Client: Which surface of this Fusicatenibacter thioredoxin does my nanobody cover?
The target is MVEKILDTEIEEKVLKADHPVILDFWNQGCGPCQALGPVLEELSEEEKDIKFYSIRIDEGKEAVKRFRVMAAPTLLFIKGGTVKKKTIGFRSKESIAAVIEEQLRA
The starting nanobody is EVQLQESGGGLVQAGGSLRLSCAASGSSISTKFMGWYRQAPGKQREVVAVINDDGETAYVDSVKGRFTISRDNAKNTVYLQMNSLKPEDTAVYYCNVERLSPLGKDEWGKGTLVTVSS

The two are predicted to dock like this:
Amino acid sequence: MVEKILDTEIEEKVLKADHPVILDFWNQGCGPCQALGPVLEELSEEEKDIKFYSIRIDEGKEAVKRFRVMAAPTLLFIKGGTVKKKTIGFRSKESIAAVIEEQLRA
Amino acid sequence: EVQLQESGGGLVQAGGSLRLSCAASGSSISTKFMGWYRQAPGKQREVVAVINDDGETAYVDSVKGRFTISRDNAKNTVYLQMNSLKPEDTAVYYCNVERLSPLGKDEWGKGTLVTVSS
Repeated sequence: MVEKILDTEIEEKVLKADHPVILDFWNQGCGPCQALGPVLEELSEEEKDIKFYSIRIDEGKEAVKRFRVMAAPTLLFIKGGTVKKKTIGFRSKESIAAVIEEQLRA
Repeated sequence: EVQLQESGGGLVQAGGSLRLSCAASGSSISTKFMGWYRQAPGKQREVVAVINDDGETAYVDSVKGRFTISRDNAKNTVYLQMNSLKPEDTAVYYCNVERLSPLGKDEWGKGTLVTVSS
């Protein structure tokens, strides 16, 4: 399940987490975001050791500033409080799975 | 760390074009998130364009369709192609390696001046 989070939850749930995190920045009315949502839900059910969060850009202005998010969708792949990869735009399930293997499991 | 040196700035008439280069040394930029920023006189430095290690890009609205960021990892260099230049594009342009951790620090070039005359 991709869990919606707020600006105020980033420190505890994302930066201080003991497990890998994928954070999806999205916006209403964004076609590529709508395509990406189901892909992330599928991966979240398969990758049980990874926490998947979403944050809506207009509701997460501090996180947007902190991570310099310039476009929706943007994915952050985070392990040990460090952003391992930042992607812009739609990505297939296979592409995201490859990033998980290369950046979050290696 | 990485050292960044911009070049290609100068004086150009409105409607003209310039290509900026950012040569990196000290380490490879192939895995790094790169960007161009600019600072006009009396204003804060602002982002212009970013490019990730896979070549995905984003632009500030005021330059979309006019500016193109690109990278050549073999030359350890990032470019900014600036077309249809306007006087409001006048600024010092800085190359940037973005921090990937909130606790890390960006690396910045020394800047190159672009002046667009009306």

Consultant: It covers the strand running from target T82 to I88, plus nearby F67, R68, M70, A71 and R91, a mix of positive charges and hydrophobic side chains. Numbering is sequential along each chain. All structures and binding effects here come from computation, not measurement.

Client: What does V50L in CDR2 do?

Consultant: Predicted binding is sharply reduced. Binder V50 rests against target M70, whereas the leucine variant has no reliable docked position. Both residues are hydrophobic, so the longer side chain probably does not fit.

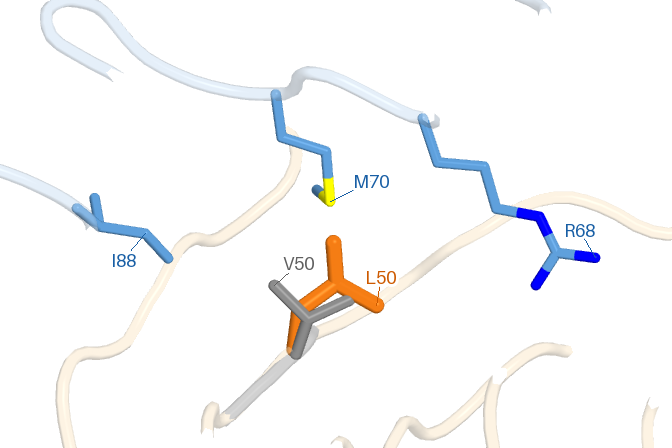
V50L overlaid on the earlier pose near target R68, M70 and I88, with old side chains gray, new ones orange and target residues blue. Each close-up shows one of several predicted models, with close polar atoms joined by dashes; the text goes by what most predictions agree on, which may be fewer bonds.

Client: And L103N in CDR3?

Consultant: It is predicted to improve binding and becomes the parent sequence, the design that subsequent mutations build on. Neither residue keeps contact with the target. However, binder R99 no longer sits close to target R68, so the loop may shift and ease repulsion between those positive charges.

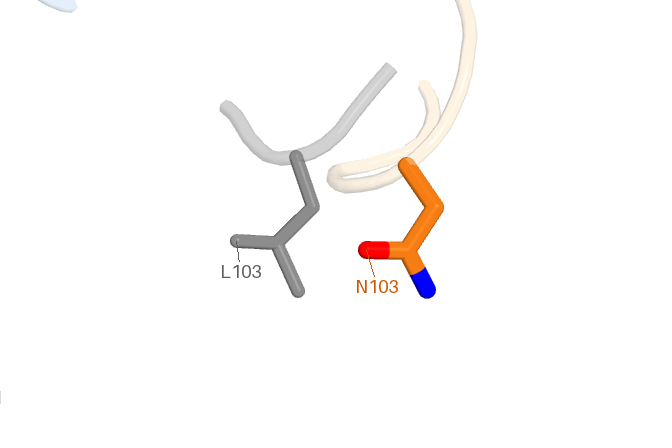
L103N, with no target residue close enough to draw.

Client: How does P102K fare next door?

Consultant: This candidate is expected to be a weaker binder, so proline stays. Binder P102 grazes target G81. Lysine hydrogen-bonds to the backbone of target G80, and binder L100 gains a backbone hydrogen bond with target V83. Those gains do not explain the outcome, though extra positive charge may suit this surface poorly.

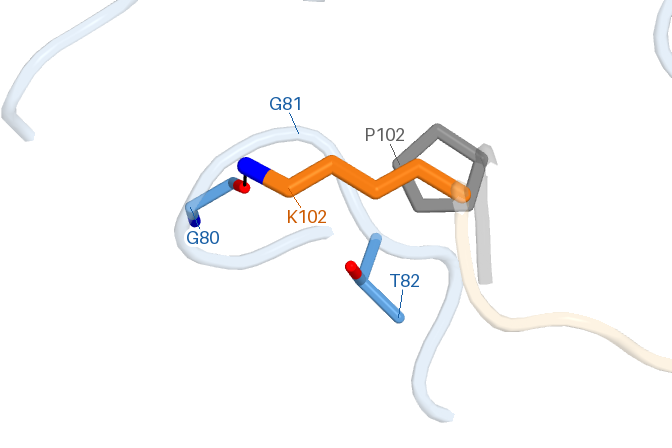
P102K beside target G80, G81 and T82.

Client: What about D54T+A58I+L100I?

Consultant: Predicted binding is greatly reduced. In the parent sequence, D54 forms salt bridges with target K85 and R91, A58 nestles against target M70 and I88, and L100 lies on target V83 and K86. The nanobody now docks differently, and none of the replacements holds a contact. Their separate effects cannot be untangled.

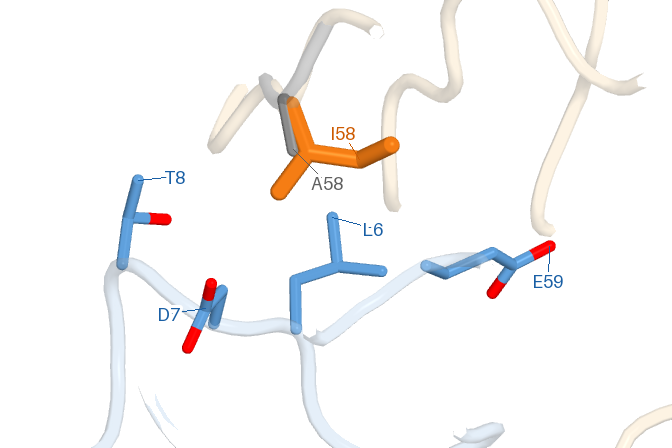
A58I near target L6, D7, T8 and E59, with the old binder overlaid on the new pose.

Client: What happens with E98W in CDR3?

Consultant: It is predicted to impair binding severely. Binder E98 leans on target R68 and forms a salt bridge with target K86; with tryptophan, no convincing complex emerges. A bulky, neutral ring seems a poor substitute for an acid between positive side chains.

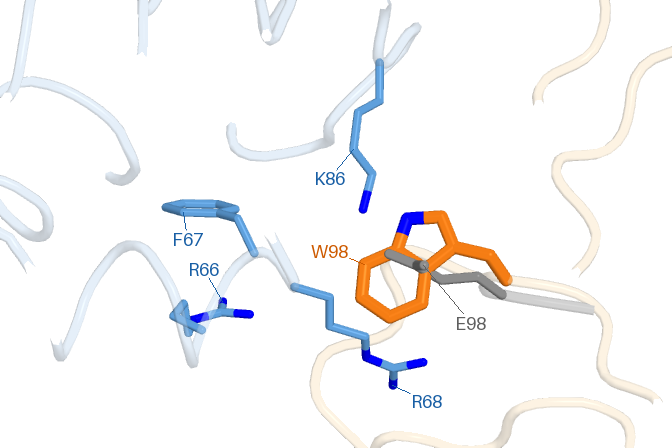
E98W overlaid on the earlier pose near target R66, F67, R68 and K86.

Client: And E56D in CDR2?

Consultant: Predicted binding is improved, and this becomes the parent sequence. Like glutamate, aspartate touches target I88, hydrogen-bonds to its backbone and pairs with target R91. Only the contact with target T87 disappears. The shorter, less flexible acid may hold the same polar interactions more easily.

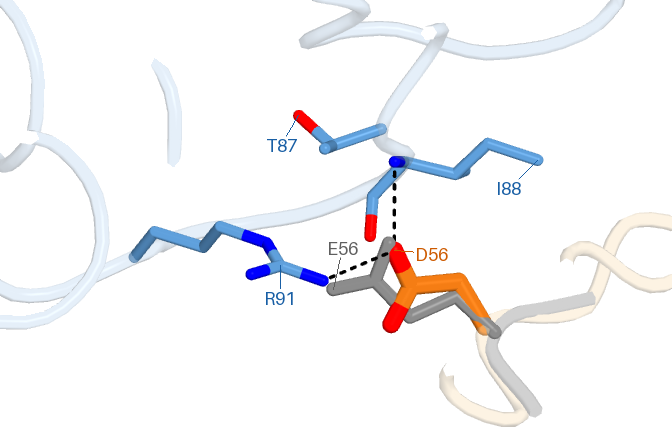
E56D beside target T87, I88 and R91.

Client: What does the neighboring T57A do?

Consultant: I expect a weaker binder, so threonine remains. Both residues only brush target I88, leaving the difference unexplained by contacts. Threonine's branched side chain might support the local shape of CDR2.

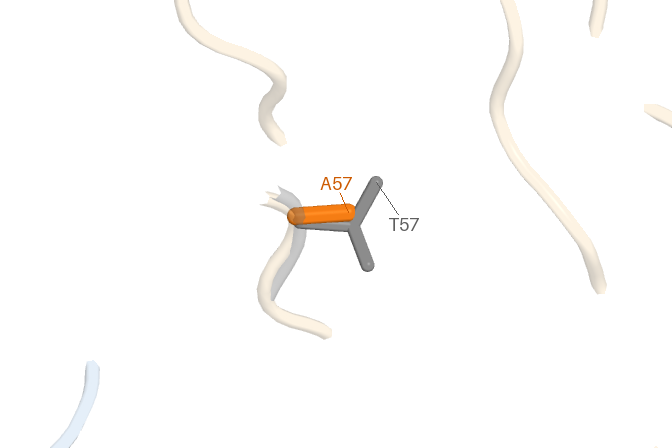
T57A, with no target residue within drawing range.

Client: How about T31D+E98R+P102D?

Consultant: Predicted binding is much reduced. The nanobody changes pose: its residue 98 trades target R68 and K86 for glancing contacts with M70 and A72, and its residue 102 moves from target G81 to the fringes of N27 and D58. Binder residue 31, in CDR1, has no lasting contact either way. Charge reversal at 98 is a plausible cause, but it is not isolated.

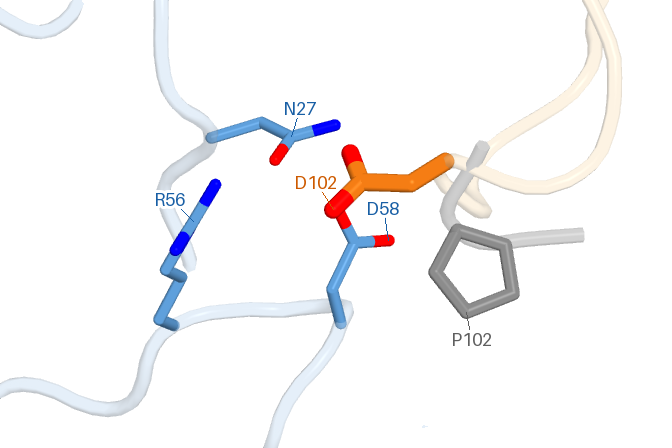
P102D near target N27, R56 and D58, with the old binder overlaid on the new pose.

Client: And S101D+P102K+D106W, all in CDR3?

Consultant: This candidate is expected to be a far weaker binder. Again the pose changes. Binder residues 101 and 102 leave target T82 and G81 and merely skim target N27. The salt bridge from binder D106 to target R68 is lost, with no steady contact from tryptophan. P102K was already unfavorable alone, but each mutation's share here is unknown.

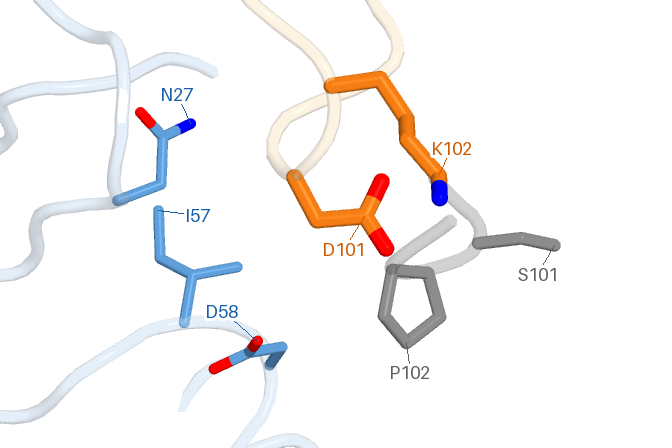
P102K and S101D near target N27, I57 and D58, with the old binder overlaid on the new pose.

Client: What comes of K32L+S101A+P102D?

Consultant: Together they are predicted to improve binding, and all are carried into the parent sequence. Binder residue 32 has no regular contact before or after. Alanine 101 adds a light touch on target V83 to serine's on T82, while aspartate 102 gives up proline's contact with target G81. Binder L100 gains contact with target K86. A more negative nanobody may suit this positive surface, though no single mutation can be credited.

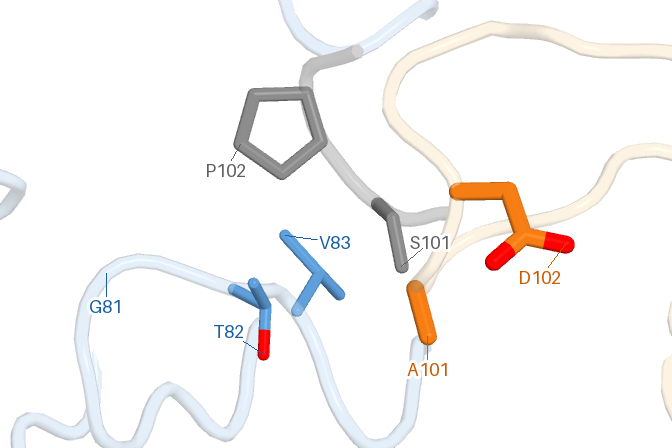
S101A and P102D beside target G81, T82 and V83.

Client: What about A58W by itself?

Consultant: Predicted binding is drastically reduced. Binder A58 tucks against target M70 and I88, but the tryptophan variant finds no dependable placement. There appears to be little spare room, which also fits the earlier combination containing A58I.

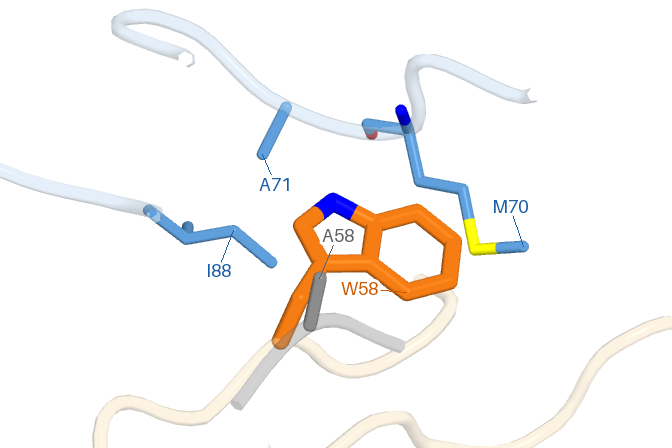
A58W beside target M70, A71 and I88.

Client: And F33I+T57Y+D106Y?

Consultant: The combination is predicted to impair binding heavily. In the parent sequence, F33 of CDR1 presses against target K86 and I88, T57 brushes target I88, and D106 pairs with target R68. The variant has no trustworthy pose. It loses both a ring and an acid from the interface, and either could matter.

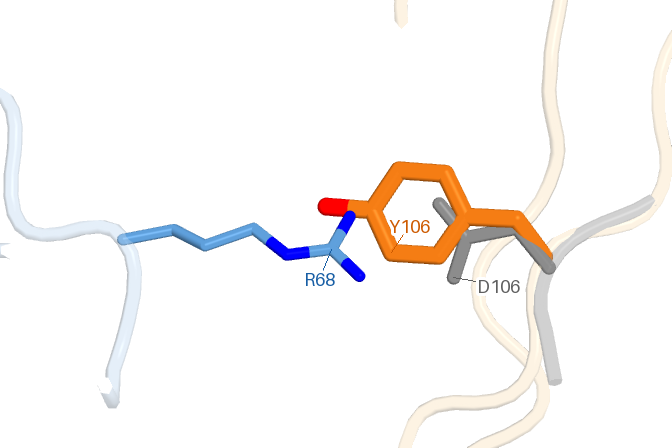
D106Y overlaid on the earlier pose near target R68.

Client: How does F33Q+V50Y+L100V do?

Consultant: A much weaker binder is expected. The parent sequence has F33 on target K86 and I88, V50 on target M70, and L100 across target V83, K85 and K86. After all these hydrophobic side chains change shape, the complex cannot be placed with confidence. Tyrosine could crowd position 50, as leucine seemed to, but the effects are mixed together.

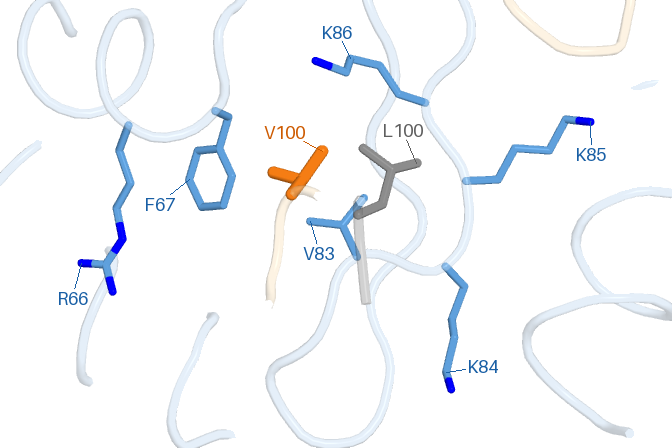
L100V overlaid on the earlier pose near target R66, F67, V83, K84, K85 and K86.

Client: What does N52R in CDR2 do?

Consultant: Predicted binding is strongly reduced. Binder N52 hydrogen-bonds to the backbone of target K86, while arginine leaves the docking unresolved. It is probably too long for that spot, and brings positive charge toward target K85 and R91.

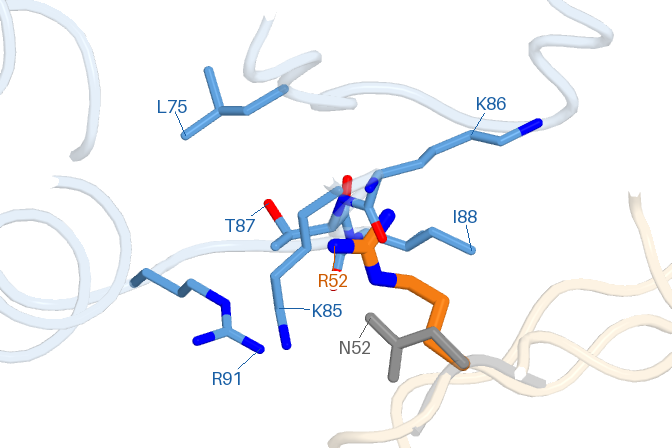
N52R overlaid on the earlier pose near target L75, K85, K86, T87, I88 and R91.

Client: And F33V?

Consultant: It is predicted to impair binding greatly. The binder's phenylalanine covers target K86 and I88, whereas valine keeps hold of neither. Hydrophobicity alone seems insufficient without the ring's reach.

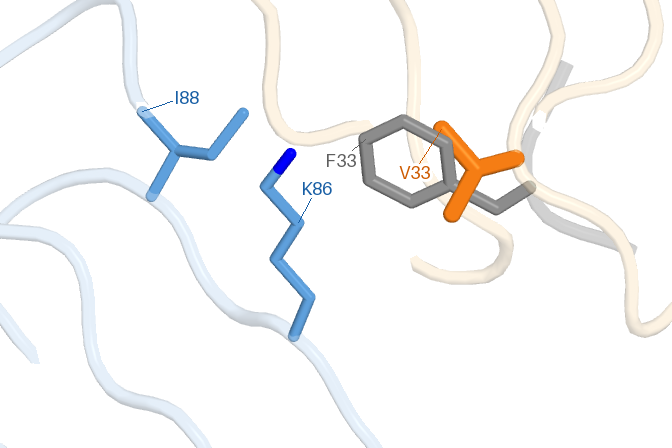
F33V beside target K86 and I88.

Client: What about K105R in CDR3?

Consultant: Predicted binding is essentially unchanged, and the parent sequence keeps lysine. Neither side chain consistently meets the target, and the charge stays the same.

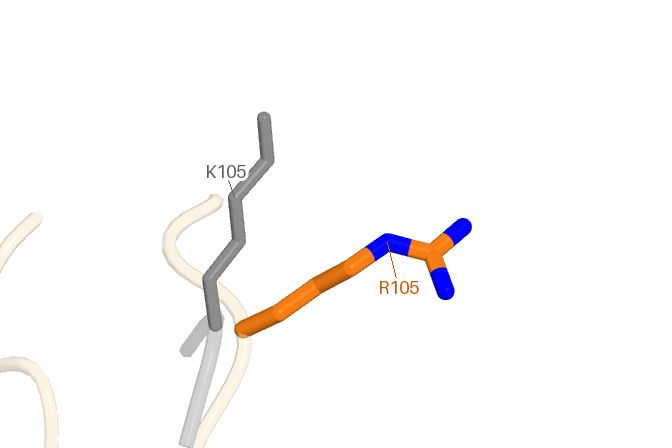
K105R, with no target residue near enough to show.

Client: And F33Q on its own?

Consultant: This is expected to be a far weaker binder. Glutamine only grazes target K86 and loses phenylalanine's contact with target I88. As with valine, the likely problem is the missing broad, nonpolar face.

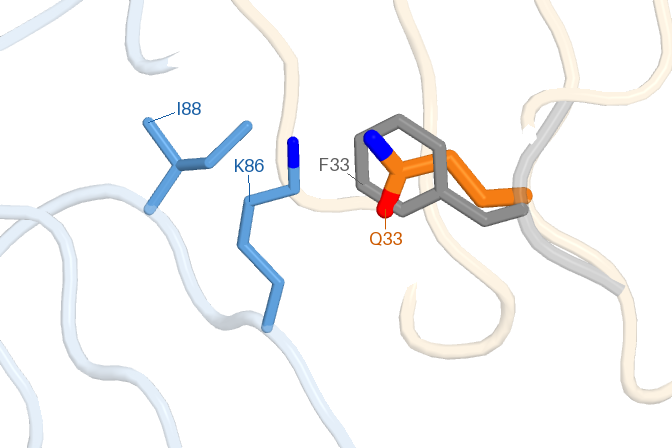
F33Q beside target K86 and I88.

Client: Which design comes out best overall?

Consultant: The one carrying K32L+E56D+S101A+P102D+L103N. Its predicted binding is greatly improved over the start, with a confidently modelled interface.
Its sequence is EVQLQESGGGLVQAGGSLRLSCAASGSSISTLFMGWYRQAPGKQREVVAVINDDGDTAYVDSVKGRFTISRDNAKNTVYLQMNSLKPEDTAVYYCNVERLADNGKDEWGKGTLVTVSS

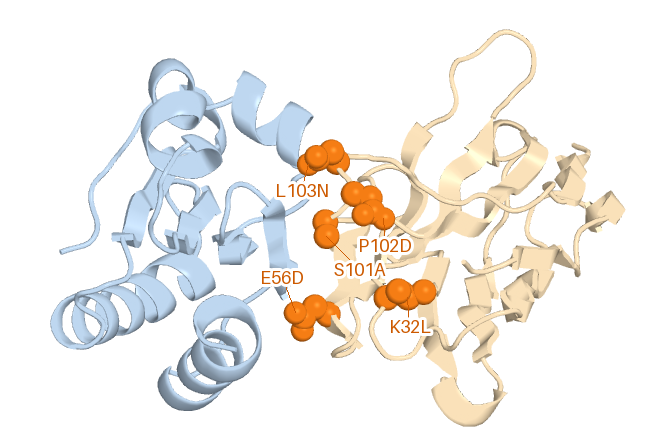
The whole final complex, with the target pale blue, the binder pale orange and side chains that differ from the start as orange spheres.

Client: So what does this target want from a binder?

Consultant: The predictions favor acids facing its positive residues: binder D53 and D54 at target K85, D54 and D56 at R91, E98 at K86, and D106 at R68. At binder position 56, aspartate is preferred to glutamate. Hydrogen bonds run from binder N52 and D56 to the target strand's backbone, and from framework Y37 to target R68.

They also favor closely fitted hydrophobic groups: the ring of binder F33 over target K86 and I88, compact V47, V50 and A58 around target M70, and L100 along target V83, K85 and K86. Threonine is preferred to alanine at binder position 57, and the CDR3 tip tolerates some change. They argue against enlarging binder positions 50 or 58, removing the ring at 33, replacing the acid at 98, or placing arginine at 52 or lysine at 102.